# Substitutions in a minibinder against bacterial shikimate kinase

The surface that the binder covers on bacterial shikimate kinase is made of helices and neighbouring loops, with a mix of nonpolar and charged side chains. The binder is a helical protein of 68 residues.

Target sequence: MVEKGDHRFLTKMKAKSSMKLIMINGPMGVGKTTVGKYIAEKYAGTAFIDGDWCLDLHPFVGNCETKTMAIDNILHMVRNYKNCSLCKMIVLVWLMDEKWVHQKVFDGIHDLGLEIKNVTLICEKDTLVNRWNNDKNCEWRTKEWLEISLKSLPFFSSMENCIDTDKLNIDMISKRIMCEL

Starting binder: MPSEEDMRAALAELRAEIEEAGEKGIISGPEASYPLSILSNVENDNERFWDFRRPMKRLLEEARRRAQ

Structure prediction before any mutation:
Amino acid sequence: MVEKGDHRFLTKMKAKSSMKLIMINGPMGVGKTTVGKYIAEKYAGTAFIDGDWCLDLHPFVGNCETKTMAIDNILHMVRNYKNCSLCKMIVLVWLMDEKWVHQKVFDGIHDLGLEIKNVTLICEKDTLVNRWNNDKNCEWRTKEWLEISLKSLPFFSSMENCIDTDKLNIDMISKRIMCEL
Amino acid sequence: MPSEEDMRAALAELRAEIEEAGEKGIISGPEASYPLSILSNVENDNERFWDFRRPMKRLLEEARRRAQ
Repeated sequence: MVEKGDHRFLTKMKAKSSMKLIMINGPMGVGKTTVGKYIAEKYAGTAFIDGDWCLDLHPFVGNCETKTMAIDNILHMVRNYKNCSLCKMIVLVWLMDEKWVHQKVFDGIHDLGLEIKNVTLICEKDTLVNRWNNDKNCEWRTKEWLEISLKSLPFFSSMENCIDTDKLNIDMISKRIMCEL
Repeated sequence: MPSEEDMRAALAELRAEIEEAGEKGIISGPEASYPLSILSNVENDNERFWDFRRPMKRLLEEARRRAQ
């Protein structure tokens, strides 16, 4: 009986009224996934969502329908984590360089009672090149992929709440994200 | 500058090439997702589309060579 002053119900409502959702955007190779995982491991009760795993259809088709499906998958995960008593924070990493995708994600979550923070990780071209060349984990990363990522920097630099990651290590980036909340 | 009609034809062709490469496993799903997102973002920007098309075509050519 919600209106009969159930103390347990009111306590549960207060515990969930300020849950944070951190959305981390940025170009390929800037370190979104690494930073997001670092935050999730450092702060207890943090759920981690990678948007690319919500669009892992085989064979792959990337269009308006499949991106809409991916957004819906993300929204379901956010709702489920919000309702999980062990979850205190959610980190979503996804490359969202299209305005309609970013807007549709926001529209689906803005009324859930979450404290939403959007951050975009950026860096200078030289820094991106250096990070790309020092990443030995992926054989398919070619000069063509680097060129594509470099050309995409203006899309991300025009977004709100950019964090310039030049000369910042992962712990400093993490603290910058968490302090600006 | 090529016409908008030429751009739209080239964009449709490039989208299909990327999708086919993903379907055949020549590139992974995550690898295909980003170029396809860029194509949607520049579909009304003739100059930027052609700038992105060039490296995407080279990317596909290299991926096909590696798959041989």

All structures and binding changes described here come from computer prediction, with no laboratory measurement. Each mutant is built on the running best and compared with it, beginning with the starting binder.

## 1. A63E

A63E is predicted to strengthen binding and becomes the running best. The starting binder has no reliable placement on the target, whereas this mutant settles with E63, in its helix 3, hydrogen bonded to target W145. A carboxylate can accept a bond from the indole NH, which alanine cannot, and this may fix the orientation.

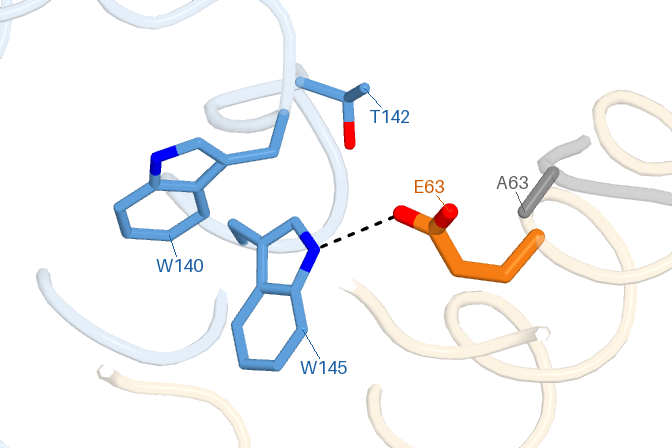
A63E near target W140, T142 and W145, with the old side chain gray, the new one orange and target residues blue. Throughout, dashed lines are the polar contacts of just the one model drawn; the discussion ignores those that don't recur across predictions.

## 2. S33W and S37H

Together, S33W and S37H are expected to hurt, so both are dropped. In binder helix 2, S33 lies against target F60 and S37 hydrogen bonds to target E98. With rings replacing the serines, the placement becomes uncertain. Crowding is plausible, but either substitution could be responsible.

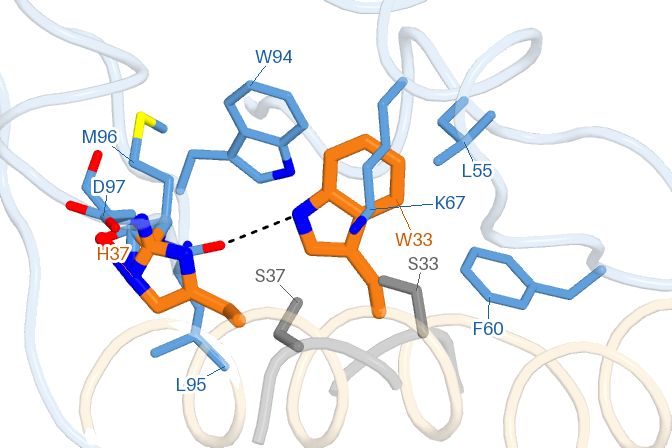
S33W and S37H among target F60, K67, L95 and D97.

## 3. S37K and L59Y

With S37K and L59Y, the modelled interaction gets much weaker, and neither is kept. Binder S37 bonds to target E98, while L59 in helix 3 rests on target E144 and W145. Lysine might seem a good partner for E98, yet the mutant finds no dependable position. Its length or the tyrosine's bulk may be at fault.

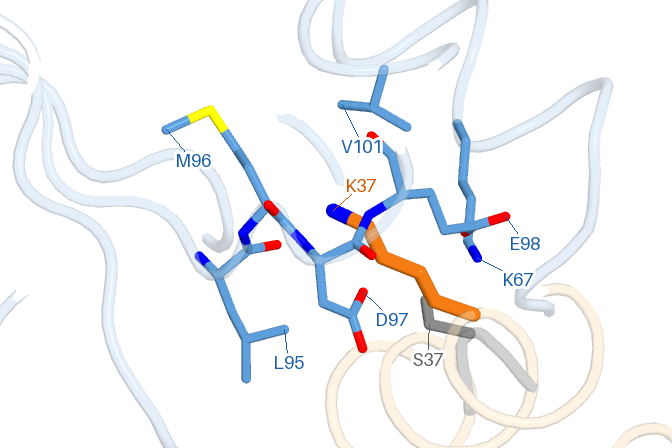
S37K, overlaid on the earlier pose, near target K67, D97 and E98.

## 4. P30K

P30K is predicted to weaken binding and is set aside. Binder P30, early in helix 2, touches target D52. Lysine could pair with that acid, but the mutant has no trustworthy placement, and the contacts do not say why.

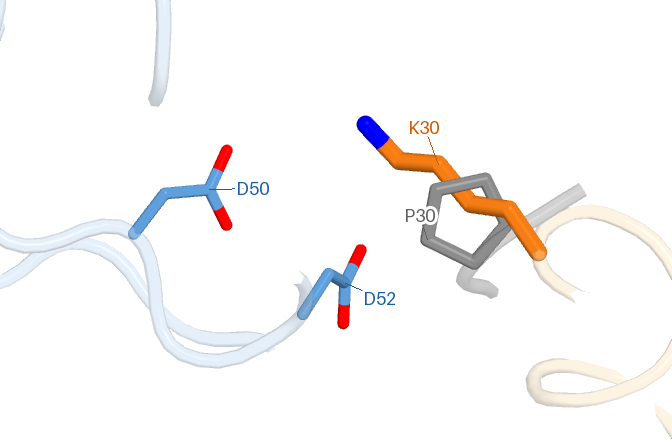
P30K beside target D50 and D52.

## 5. E31Q and P55A

The pair E31Q and P55A is expected to help, and both carry forward. Binder Q31 keeps the glutamate's contact with target W140 and adds W145. In helix 3, A55 still meets target E147 and K151 but no longer I148. Binder Y34 gains a hydrogen bond to the target M28 backbone, while binder I27, S33 and L36 lose contacts. Removing a proline may steady helix 3, though this mutant cannot separate the two effects.

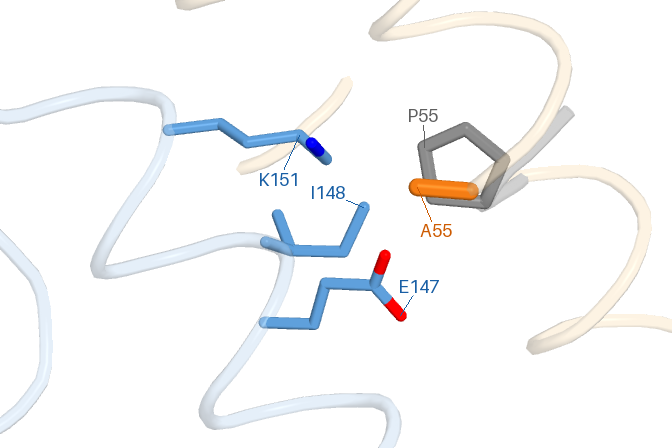
P55A facing target E147, I148 and K151.

## 6. L59K and E63D

Combining L59K with E63D is predicted to weaken binding sharply, and both are discarded. Binder L59 covers target E144, W145 and I148, and E63 bonds to W145. The mutant cannot be placed reliably. Lysine brings charge to a largely nonpolar contact, and aspartate may be too short to reach the indole.

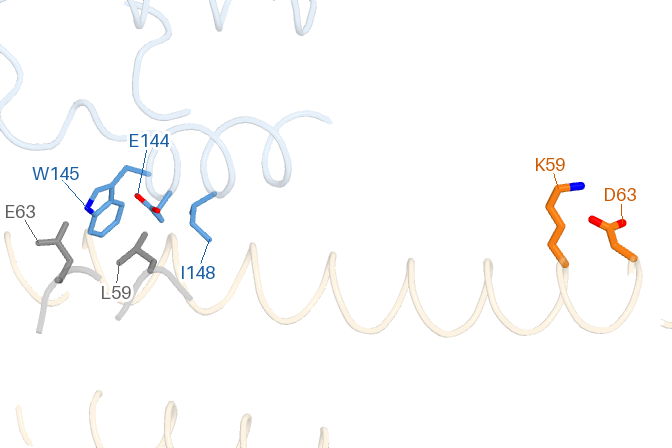
L59K and E63D, overlaid on the earlier pose, by target E144, W145 and I148.

## 7. P35L

The modelled interaction gets stronger with P35L, which joins the running best. Both side chains touch target W145, but leucine restores a backbone NH within helix 2, perhaps making it more regular. Along that helix, binder S33, S37 and N41 gain contacts with target M96, E98 and the D97 backbone, respectively. Binder E23 lets go of target F60 and V61.

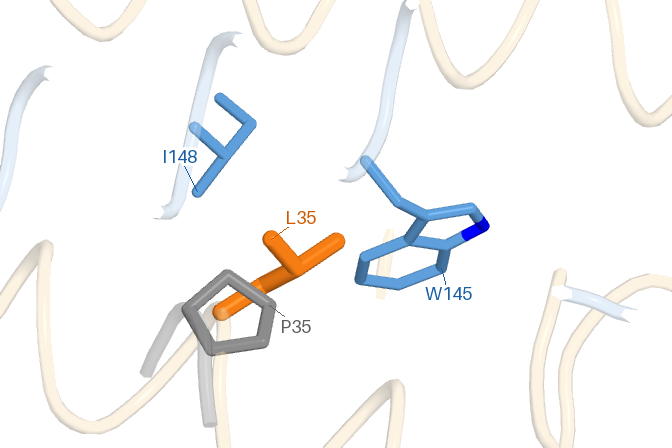
P35L next to target W145 and I148.

## 8. E19L and I27R

E19L with I27R is expected to hurt badly, so the running best stands. Binder position 19, in helix 1, only grazes target G62 before and after. Loop position 27 trades a faint contact with target W145 for equally faint ones with E139 and T142. The salt bridge from binder R66 to target E144 disappears, as does packing by binder S33 and F52, suggesting an indirect effect.

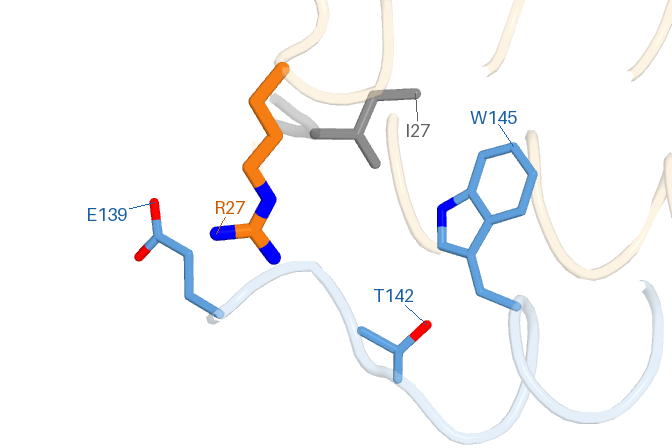
I27R near target E139, T142 and W145.

## 9. G29Y and Q31V

A large loss of binding is predicted for G29Y with Q31V, and neither is retained. Binder G29, at the start of helix 2, just brushes target F60, and Q31 lies against target W140 and W145. No convincing complex emerges for the mutant. Tyrosine may lack room, or the short, branched valine may fit the tryptophans poorly.

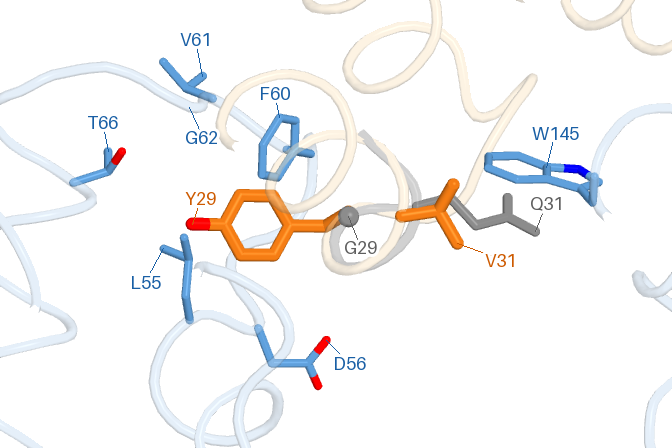
G29Y and Q31V, overlaid on the earlier pose, near target D56, F60 and W145.

## 10. L59S and E63M

When L59S and E63M are combined, the modelled interaction gets far weaker, and both are rejected. Binder L59 and E63 each engage target W145, and the mutant loses its defined placement. Serine offers little packing surface, and methionine is a poor hydrogen bond acceptor, so either could loosen the hold.

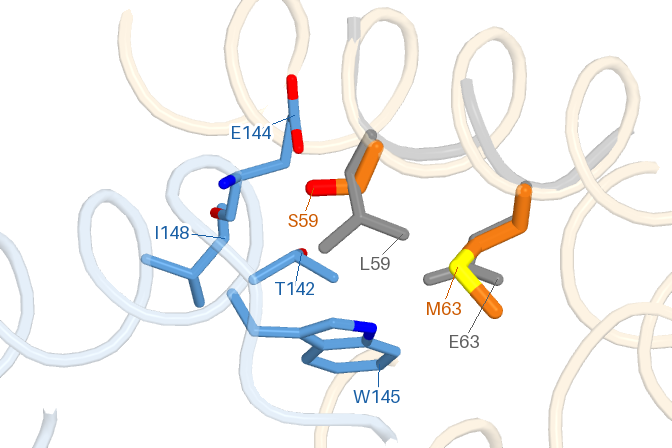
L59S and E63M, overlaid on the earlier pose, beside target E144, W145 and I148.

## 11. Q31E

Q31E leaves predicted binding about the same, and glutamine stays. Glutamate keeps target W145 but loses W140. Binder E62 gains target T142, while binder R66 loses its salt bridge to target E144. This reversal suggests that P55A supplied the gain in mutant 5, although the background now includes L35.

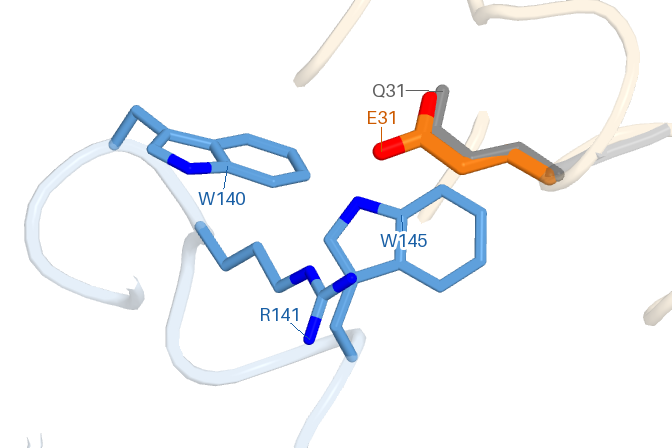
Q31E near target W140, R141 and W145.

## 12. L35I

L35I is expected to hurt, so leucine remains. Both isomers touch target W145, but binder S33, N41 and F52 lose contacts with target M96, D97 and S152, respectively. Isoleucine branches close to the backbone and, like proline, suits a helix less well than leucine, which may explain these distant changes.

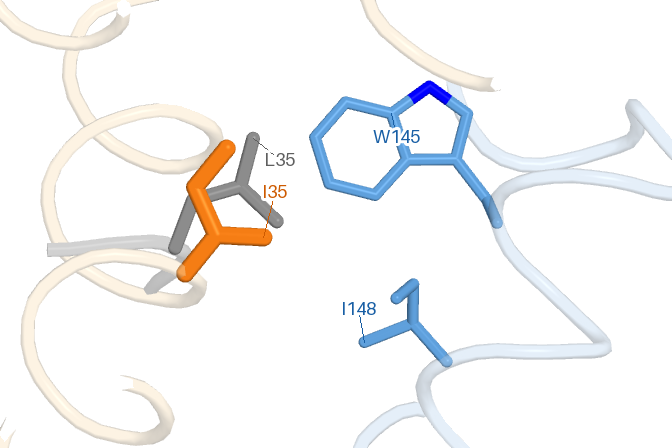
L35I against target W145 and I148.

## 13. M56E and R66Y

The substitutions M56E and R66Y are predicted to weaken binding greatly and go no further. In binder helix 3, M56 hardly reaches target I148, while R66 touches target T142 and pairs with E144. The mutant's position is unresolved. Tyrosine cannot form that salt bridge, but mutant 11 tolerates its loss, so a new charge at the possibly buried position 56 may also matter.

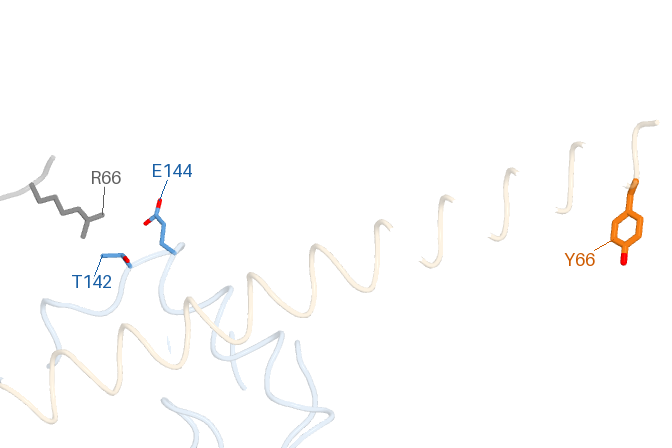
R66Y, overlaid on the earlier pose, by target T142 and E144.

## 14. P30K and S33M

With P30K and S33M, the modelled interaction gets stronger, giving a new running best. Binder P30 only skims target D52 and L95, whereas K30 lies along D52 and W140. M33 exchanges the serine's contact with target M96 for L55, F60 and K67. Binder S37 gains hydrogen bonds to target D97 and E98, and binder I38 reaches target F155. Given mutant 4, the effect of K30 apparently depends on the surrounding sequence.

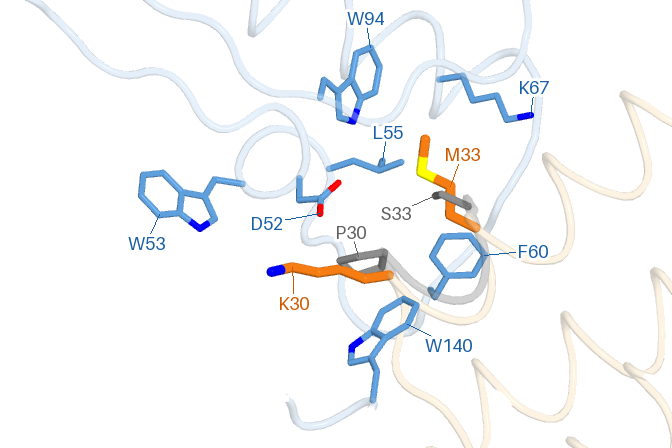
P30K and S33M among target D52, L55, F60, K67 and W140.

## 15. E23Q and M33S

E23Q together with M33S is expected to help, and both are kept. Binder position 23, in helix 1, goes from a marginal contact with target F60 to no consistent one. The restored S33 gives up the methionine's packing but hydrogen bonds to the target G62 backbone. Binder K30 shifts from target D52 to F60, and binder L35 and F52 gain target I148 and S152, respectively. Methionine is thus dispensable here, though the gain could come from serine's bond or from removing a negative charge.

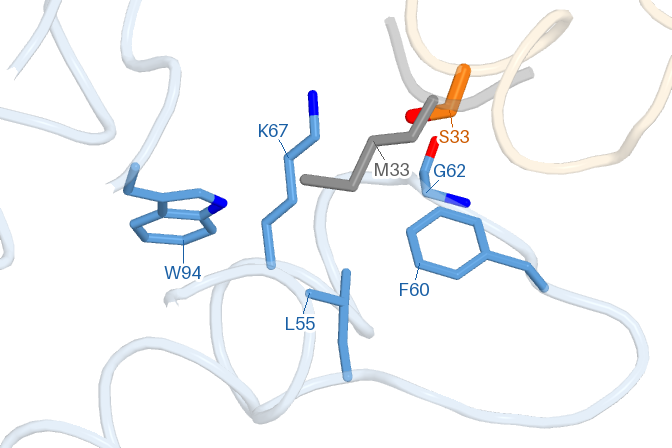
M33S near target L55, F60, G62 and K67.

## 16. Y34V

Y34V is predicted to weaken binding and is not adopted. Binder Y34, in helix 2, nestles among target M28, L95, W140, W145 and I148. Valine reaches only M28 and W140, probably leaving the pocket underfilled. A new salt bridge from binder K30 to target D52 does not make up the difference.

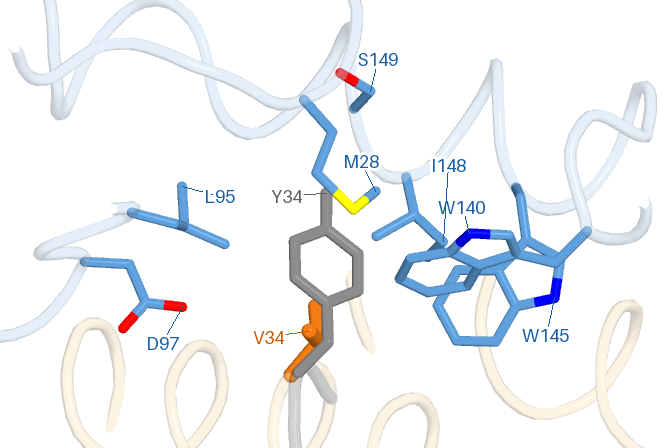
Y34V among target M28, L95, W140, W145 and I148.

## 17. Y34F

The modelled interaction gets weaker with Y34F, so tyrosine stays. Phenylalanine preserves the ring's other contacts but, like valine, misses target L95. Binder L35 and D51 also lose packing against target I148 and K151, respectively. The hydroxyl seems to matter, perhaps by completing the side chain's reach.

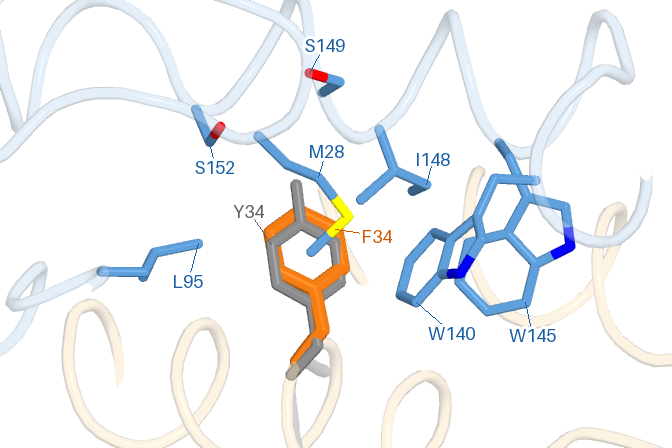
Y34F among target M28, L95, W140, W145 and I148.

## What the target wants from a binder

The overall best is mutant 15, carrying E23Q, P30K, E31Q, P35L, P55A and A63E. It has a confidently modelled interface and is predicted to bind far more strongly than the start.

Final binder: MPSEEDMRAALAELRAEIEEAGQKGIISGKQASYLLSILSNVENDNERFWDFRRAMKRLLEEERRRAQ

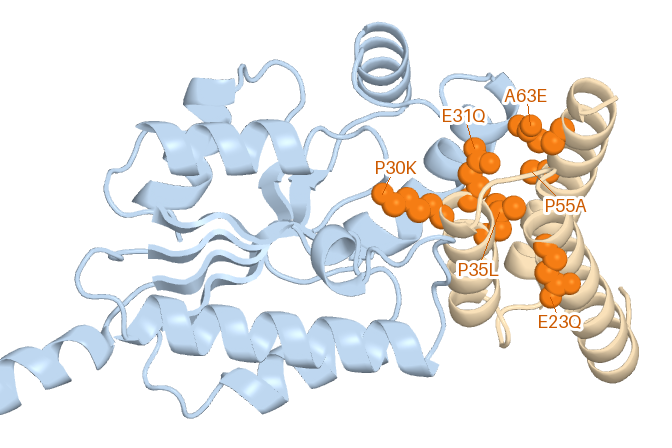
The final complex, with the target pale blue, the binder pale orange and side chains that differ from the start as orange spheres.

The predictions favor a binder that surrounds target W145 from helices 2 and 3. The best-supported choices on the binder are tyrosine at 34 to fill the adjacent pocket, leucine at 35, and glutamate at 63 to accept a hydrogen bond. Leucine at 59 also appears important, although it is only ever changed alongside another residue. Position 31 accepts glutamine or glutamate, and alanine seems preferable to proline at 55.

Around this core, the favored design uses small hydrogen bonding side chains, with binder S33 at the target G62 backbone and S37 at target D97 and E98. Binder K30 lies against target F60 and W140, and binder I38, N41, V42 and F52 cover target F155. Binder D51, R58 and R66 pair with target K151, E147 and E144, respectively, though none is tested alone.

The predictions argue against trimming binder Y34 and against proline or isoleucine at 35. Paired substitutions add less certain warnings about bulk at 29 and 37, charge at 27 and 56, valine at 31, and replacing L59, E63 or R66.